# Fitting a nanobody to an OmpA family protein

A tyrosine on a helix is the landmark of this site on an OmpA family protein from Vibrionaceae, where helices lie alongside strands. Every structure and outcome here comes from prediction, and none from measurement.

Target sequence: MLQFNLGQRVVSSSQKQTLVDLASYLKHDKNIKRVLIDGHTDNVGSSVANLQISKVRADDVASILRENGVRSSLIEIRSHGSRYPVANNNTQQGKAKNRRVTIRAIRKEEAVKRKGS

Starting nanobody: EVQLLESGGGLVQPGGSLRLSCAASGRTFGNGAMGWFRQAPGKGREFVATIRVLTGKTYYGDSVKGRFTISRDNSKNTAYLQMNSLRAEDTAVYYCAAIAEFILSVRGEEQYDYWGQGTQVTVSS

Predicted starting complex, target first:
Amino acid sequence: MLQFNLGQRVVSSSQKQTLVDLASYLKHDKNIKRVLIDGHTDNVGSSVANLQISKVRADDVASILRENGVRSSLIEIRSHGSRYPVANNNTQQGKAKNRRVTIRAIRKEEAVKRKGS
Amino acid sequence: EVQLLESGGGLVQPGGSLRLSCAASGRTFGNGAMGWFRQAPGKGREFVATIRVLTGKTYYGDSVKGRFTISRDNSKNTAYLQMNSLRAEDTAVYYCAAIAEFILSVRGEEQYDYWGQGTQVTVSS
Repeated sequence: MLQFNLGQRVVSSSQKQTLVDLASYLKHDKNIKRVLIDGHTDNVGSSVANLQISKVRADDVASILRENGVRSSLIEIRSHGSRYPVANNNTQQGKAKNRRVTIRAIRKEEAVKRKGS
Repeated sequence: EVQLLESGGGLVQPGGSLRLSCAASGRTFGNGAMGWFRQAPGKGREFVATIRVLTGKTYYGDSVKGRFTISRDNSKNTAYLQMNSLRAEDTAVYYCAAIAEFILSVRGEEQYDYWGQGTQVTVSS
């Protein structure tokens, strides 16, 4: 889960290094068949604006993975606006948790070659 | 219902070793992290160690680096903390913590959604 400040649309420099490390892993693990990237917002603003913001956030994360060698065919971007809060939108801490991008790697779990992560 | 079951705590002499286990049930953590925090009497929770399940990358608190080793058996959905060269200041309740989602910062206790009940580790001469 990557958290964003109010109005932030791109990841910070410190967040970028963690994504670079993840990309290095993803491009070399042949058991990864899909990488899901889901964008989210807090409840401030219109639903239309929040869908767009959530897409911009997810696109930025995806571009970092692609620039670092993750094949575009593995990446699936989804944007949700404010539809799926994970914390209380009535608090600043809760809003900060809701301004997020999530990343999920999906594996070929049926393969005999079990490497874990 | 997600559960984290810690085991392996106990009483040990200074310089001794213990191995903690944390067995997770109710879901897998393949995109997330599993680790330990500890709390000594009268203190806040302190980050001890975490392993990212997907990549296997490990992280350690400064006070335990070089003495503790975290590992994981993905087939058993279980994390292990090998604690060597134990000192009196390692005395604490050790809490297993986990999250099923990829997180950027693994050291903050607020990042973890699931917590075990804790296991006591006592290092005394």

Numbering is sequential along each chain, not by an antibody scheme. At the start, binder Leu54 and Thr55 in CDR2 rest against target Tyr25, while binder Lys57 forms a salt bridge with target Asp21. Binder Asn31 in CDR1 meets a target strand, and binder Phe102 and Leu104 in CDR3 touch both strand and helix. Each variant makes substitutions in the working design, the best nanobody so far.

## 1. p.Thr55Tyr

What happens when a binder tyrosine faces the target's own?

Prediction: The variant underperforms badly in silico. Binder Thr55 packs against target Tyr25, but with tyrosine there is no reliable pose. The larger ring may be hard to accommodate in this setting.

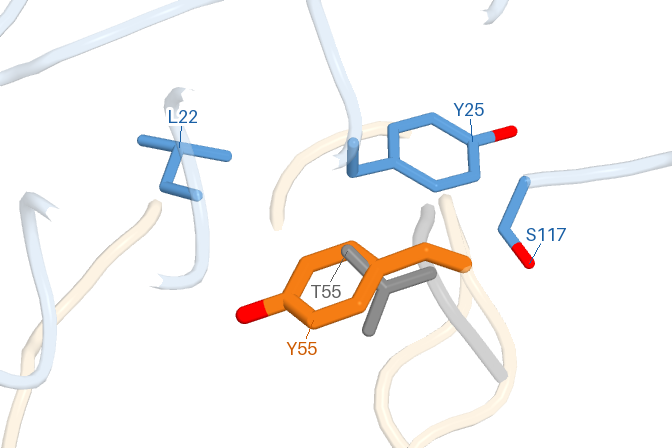
p.Thr55Tyr overlaid on the earlier pose, with the old side chain gray, the new orange, and target Leu22 and Tyr25 blue. Here and below, any dashes link polar atoms that lie close in one sampled model; some don't hold up in repeat predictions, and the text doesn't count them.

## 2. p.Asn31His + p.Thr55Ser

How do histidine in CDR1 and serine in CDR2 fare together?

Prediction: The predicted effect is strongly negative. Binder Asn31 normally lies against target Arg104 and Ala105, hydrogen-bonding to the latter's backbone. Histidine could disturb that bond, and serine offers target Tyr25 less surface, but the variant cannot be placed confidently.

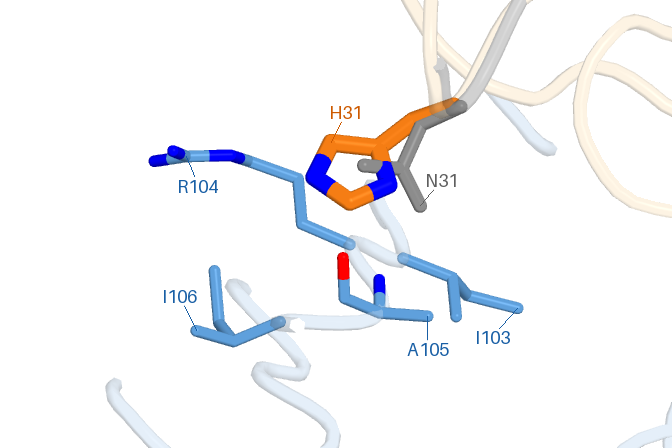
p.Asn31His on the earlier pose, beside target Arg104 and Ala105.

## 3. p.Leu104Gln

What if a CDR3 leucine becomes polar?

Prediction: This is predicted to impair binding severely. Binder Leu104 contacts target Leu2, Gln15 and Thr18, while the glutamine variant has no dependable pose. Burying an amide may be costly unless the loop aligns it with partners.

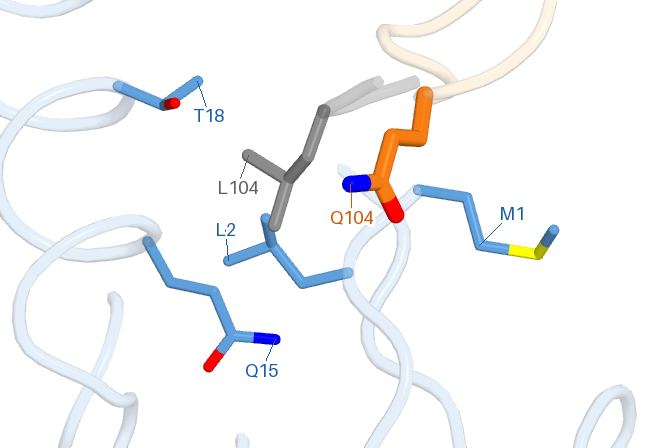
p.Leu104Gln near target Leu2, Gln15 and Thr18.

## 4. p.Leu54Phe + p.Thr55Val

How does a bulkier, more hydrophobic CDR2 compare?

Prediction: It underperforms by a wide margin in silico. Both original residues touch target Tyr25, and binder Leu54 also reaches target Ala105. Crowding by phenylalanine is plausible, though the new arrangement is uncertain and valine could contribute.

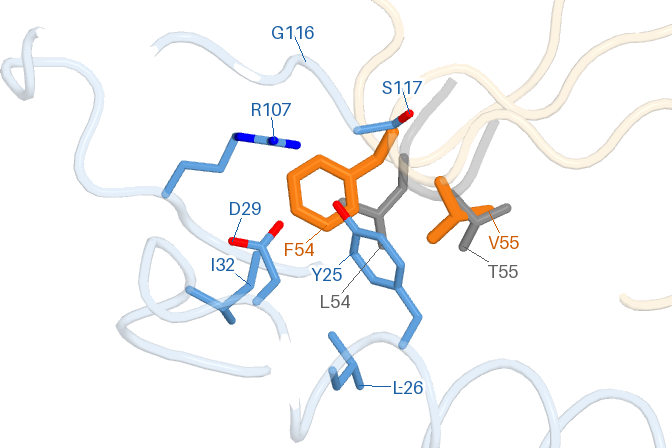
p.Leu54Phe + p.Thr55Val on the earlier pose, near target Tyr25, Leu26 and Ile32.

## 5. p.Ile103Ser

What follows from trading a CDR3 isoleucine for serine?

Prediction: A large negative effect is predicted. Binder Ile103 only grazes target Met1, so its contacts do not explain why the pose becomes unreliable. An effect on loop shape is possible.

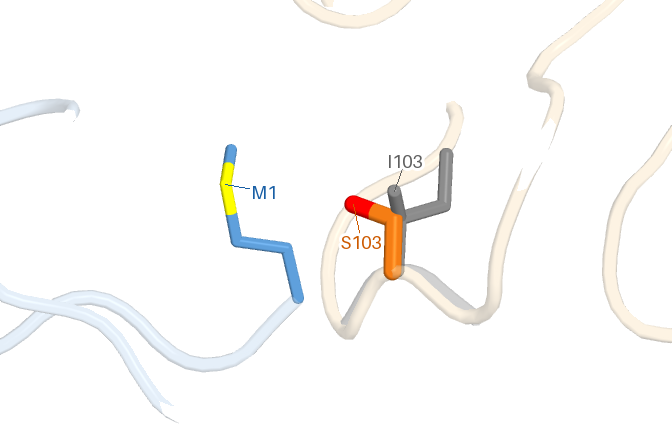
p.Ile103Ser beside target Met1.

## 6. p.Ile99Leu + p.Ser105Asn

What do two conservative CDR3 substitutions do?

Prediction: The pair underperforms in silico. Neither position holds a steady contact with the target before or after, so the interface offers no direct explanation.

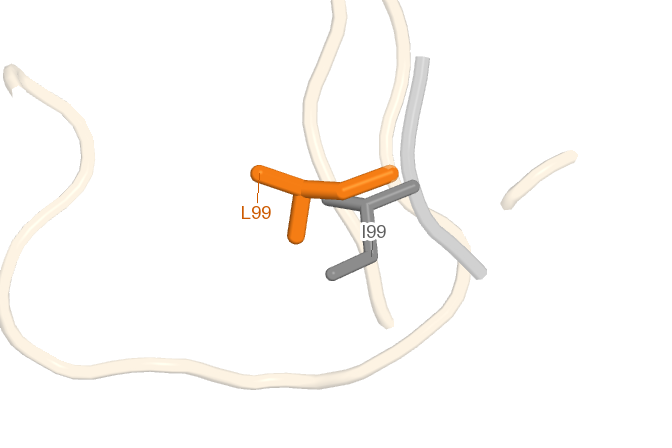
p.Ile99Leu, with no target residue close enough to draw.

## 7. p.Leu104Phe

What about an aromatic ring at binder position 104?

Prediction: Phenylalanine is predicted to impair binding. The leucine's contacts with target Leu2, Gln15 and Thr18 give way to an uncertain pose, suggesting that hydrophobicity alone is not enough here.

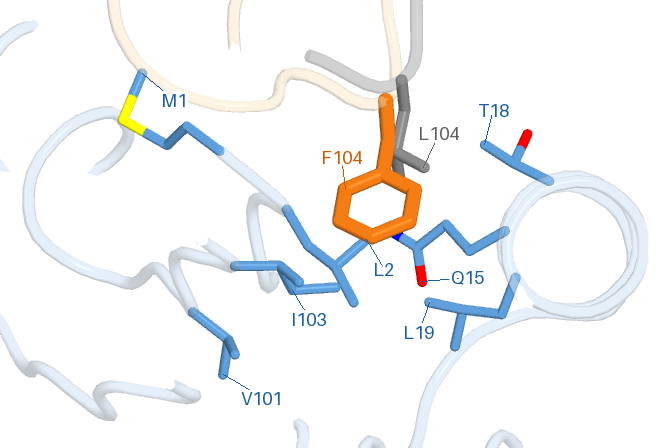
p.Leu104Phe among target Leu2, Gln15, Thr18 and Leu19.

## 8. p.Leu54Glu + p.Gln111Leu

What if CDR2 gains an acid and CDR3 a leucine?

Prediction: The computed effect is sharply negative. Binder Leu54 packs against target Tyr25 and Ala105, whereas binder Gln111 merely brushes target Gln3. A charge may suit the leucine's nonpolar surroundings poorly, but no trustworthy pose emerges and neither substitution is isolated.

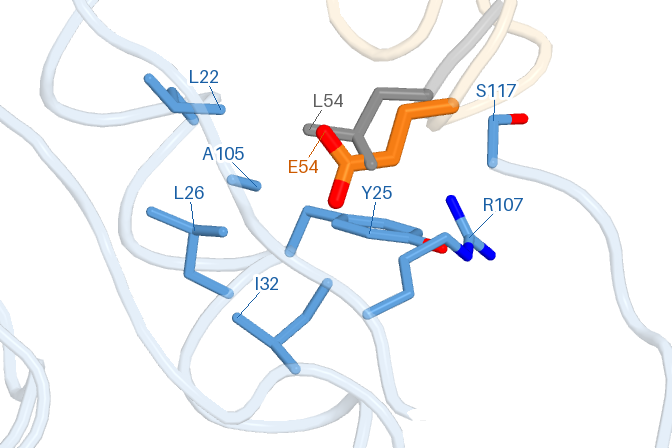
p.Leu54Glu on the earlier pose, near target Tyr25, Ala105 and Arg107.

## 9. p.Leu54Arg + p.Ile103Arg

How does the site respond to two arginines?

Prediction: The variant greatly underperforms in silico. Long, charged side chains replace one residue resting on target Tyr25 and Ala105 and another skimming target Met1. Repulsion from target Arg107 is conceivable, although the model settles on no clear pose.

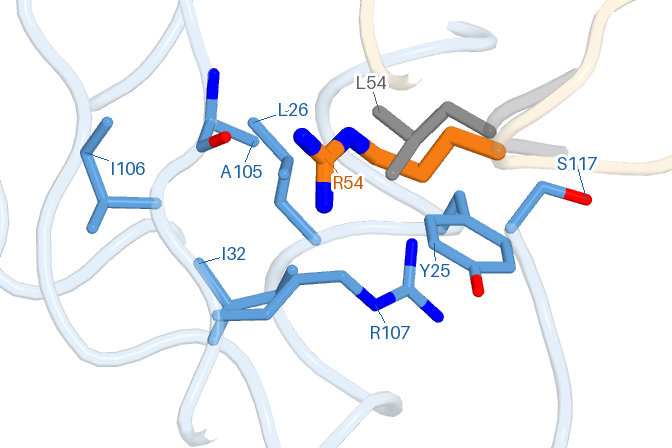
p.Leu54Arg on the earlier pose, near target Tyr25, Ala105 and Arg107.

## 10. p.Glu110Phe

What comes of exchanging a CDR3 acid for a ring?

Prediction: The exchange is predicted to impair binding greatly. Binder Glu110 scarcely reaches target Lys97, too little contact to explain the loss of a credible pose. Its charge might matter at longer range or support the loop.

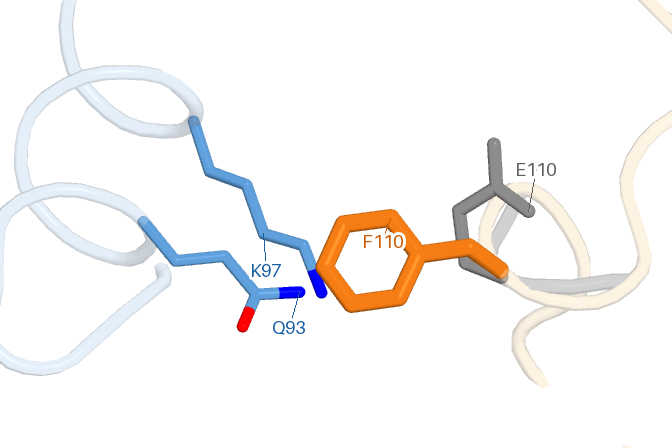
p.Glu110Phe on the earlier pose, near target Gln93 and Lys97.

## 11. p.Asn31His

What does the CDR1 histidine do alone?

Prediction: Its predicted effect is strongly negative. Even with binder Thr55 intact, the pose is unreliable. The compact amide of binder Asn31 probably meets the backbone of target Ala105 in a way the ring cannot copy.

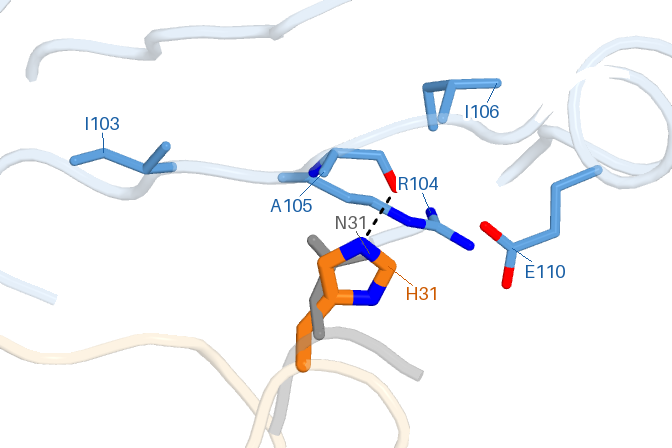
p.Asn31His beside target Ile103, Arg104 and Ala105.

## 12. p.Thr55Tyr + p.Ile103Pro

How does tyrosine in CDR2 fare alongside proline in CDR3?

Prediction: The pair outperforms the start in silico and becomes the working design. Binder Tyr55 packs against target Leu22 as well as Tyr25, while binder Pro103 only brushes target Met1 and Thr18. Elsewhere, binder Leu104 gains a hydrogen bond from its backbone to target Thr18 and a contact with target Leu19. Binder Glu101 now meets target Thr102, and binder Phe102 leaves target Leu2.

Proline is the only difference from variant 1, so it matters when tyrosine is present, perhaps by restricting the CDR3 backbone to a suitable shape. Its effect without tyrosine is untested.

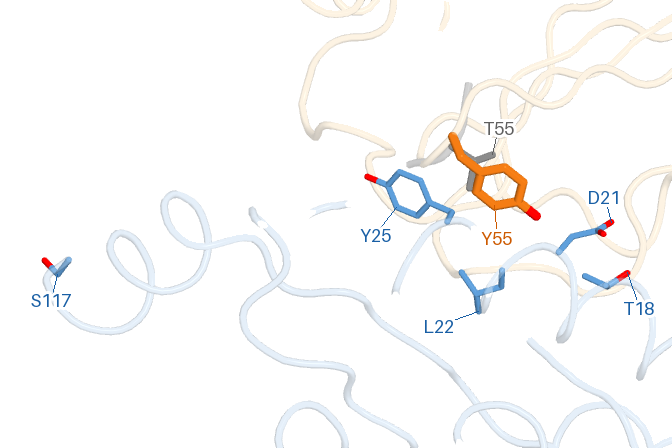
p.Thr55Tyr near target Asp21, Leu22 and Tyr25.

## 13. p.Leu54Ile + p.Pro103Val

What do two beta-branched residues do to the new working design?

Prediction: They are predicted to impair binding severely, and no convincing pose remains. Isoleucine may alter the fit against target Tyr25 and Ala105, while valine removes proline's backbone constraint. Either could be responsible.

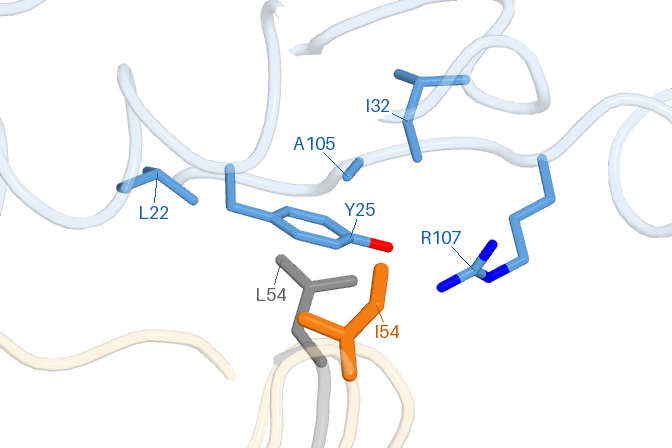
p.Leu54Ile on the earlier pose, near target Tyr25 and Ala105.

## 14. p.Tyr55Thr + p.Pro103Asn

What if threonine returns and asparagine replaces proline?

Prediction: This variant underperforms heavily in silico. It gives up both the ring lying against target Leu22 and Tyr25 and the proline that may shape CDR3. Its pose is uncertain, and the two effects cannot be separated.

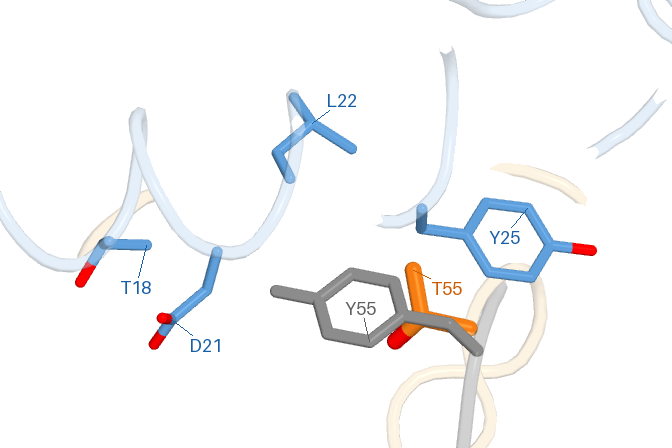
p.Tyr55Thr beside target Leu22 and Tyr25.

## 15. p.Asn31Val + p.Glu101Leu

How do nonpolar side chains fare along the target strand?

Prediction: The modelled effect is large and negative, with no secure placement. Valine lacks the amide that binder Asn31 offers to the backbone of target Ala105, a likely cost. Replacing binder Glu101 against target Thr102 may add to it.

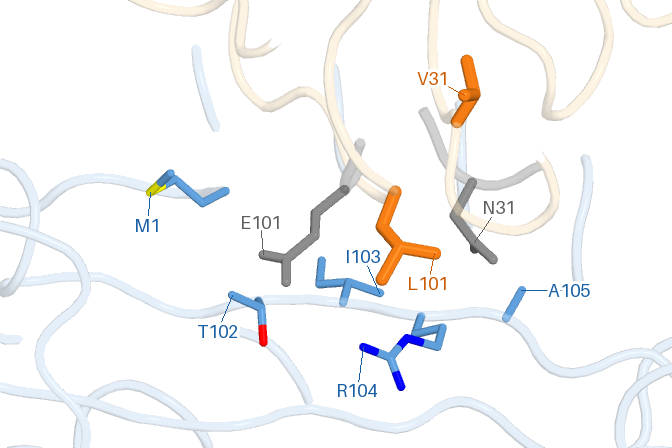
p.Asn31Val + p.Glu101Leu on the earlier pose, along target Thr102 to Ala105.

## 16. p.Arg52His

What happens when a CDR2 arginine becomes histidine?

Prediction: In silico, it underperforms drastically. Binder Arg52 makes only glancing contact with target Thr18, which does not explain why the variant has no firm pose. It might help organize the binder's own loops.

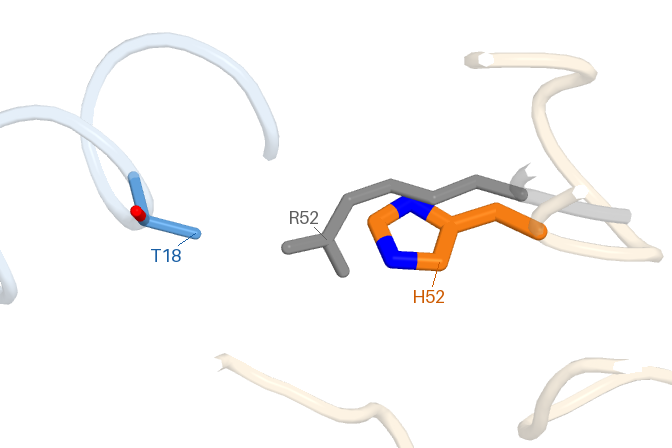
p.Arg52His near target Thr18.

## 17. p.Asn31Leu + p.Leu54Ile

How do leucine in CDR1 and isoleucine in CDR2 combine?

Prediction: Together they are predicted to impair binding greatly. Binder Leu31 adds packing against target Leu22 and Ile103 but loses the hydrogen bond to target Ala105. Binder Ile54 keeps target Tyr25 and trades target Ala105 for Arg107. Binder Glu101 gains target Arg104, and binder Phe102 pairs its backbone with that of target Ile103, but binder Leu104 loses its bond to target Thr18. The added contacts apparently do not repay those lost.

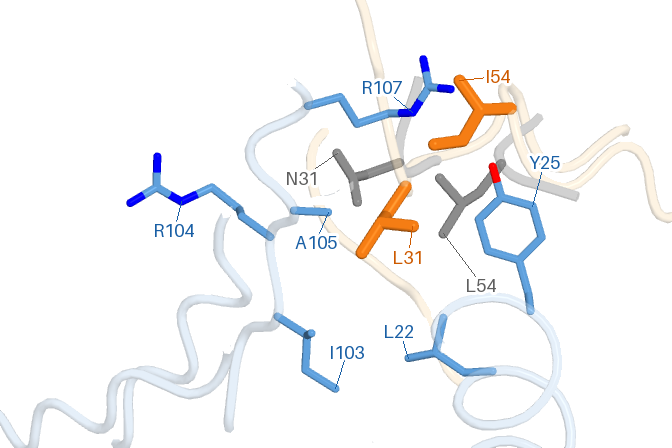
p.Asn31Leu + p.Leu54Ile among target Leu22, Tyr25, Ala105 and Arg107.

## 18. p.Leu104Gln

What does glutamine do with binder Tyr55 and Pro103 in place?

Prediction: It is predicted to improve binding and joins the working design. Like the leucine, binder Gln104 touches target Leu2 and bonds through its backbone to target Thr18. It gives up packing against target Gln15, Thr18 and Leu19, but hydrogen-bonds to target Gln15 and the backbone of target Gln3. Binder Phe102 regains target Leu2, while binder Glu101 leaves target Thr102.

The same substitution has a strongly negative predicted effect in variant 3. Presumably the two intervening substitutions position the loop so that the amide finds partners.

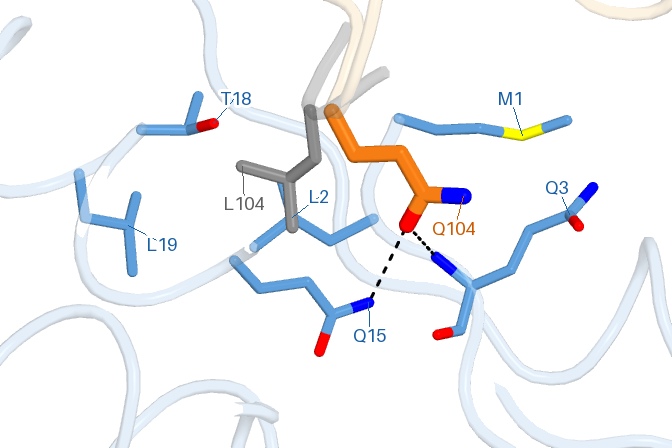
p.Leu104Gln among target Leu2, Gln3, Gln15 and Thr18.

## What this target asks of a binder

The best design carries p.Thr55Tyr + p.Ile103Pro + p.Leu104Gln. It far outperforms the start in silico, and its interface is predicted with moderate confidence.

Final nanobody: EVQLLESGGGLVQPGGSLRLSCAASGRTFGNGAMGWFRQAPGKGREFVATIRVLYGKTYYGDSVKGRFTISRDNSKNTAYLQMNSLRAEDTAVYYCAAIAEFPQSVRGEEQYDYWGQGTQVTVSS

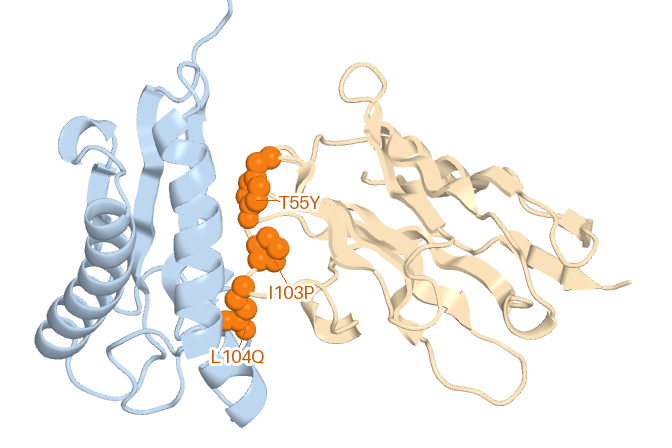
The final complex, with the target pale blue, the binder pale orange and side chains that differ from the start as orange spheres.

The predictions favor a hydrophobic center with well-placed polar groups around it. Binder Leu54 and Tyr55 supply aliphatic and aromatic surface against target Tyr25, and the backbone of Leu54 bonds to target Tyr25 and Arg107. Binder Phe102 packs among target Leu2, Thr18, Leu22 and Ile103 and pairs its backbone with target Met1, while binder Lys57 keeps its salt bridge to target Asp21. Neither Phe102 nor Lys57 is varied, so their tolerance is unknown.

Amides are favored where they can reach the target's backbone, as binder Asn31 and Gln104 do. Context matters, however: binder Tyr55 is favored only alongside Pro103, and Gln104 only with both.

The predictions argue against histidine at binder position 31 and, on evidence from paired substitutions, against nonpolar residues there or replacements for binder Leu54 and Pro103. They also discourage treating binder residues such as Arg52 and Glu110 as free to change merely because they make little contact with the target.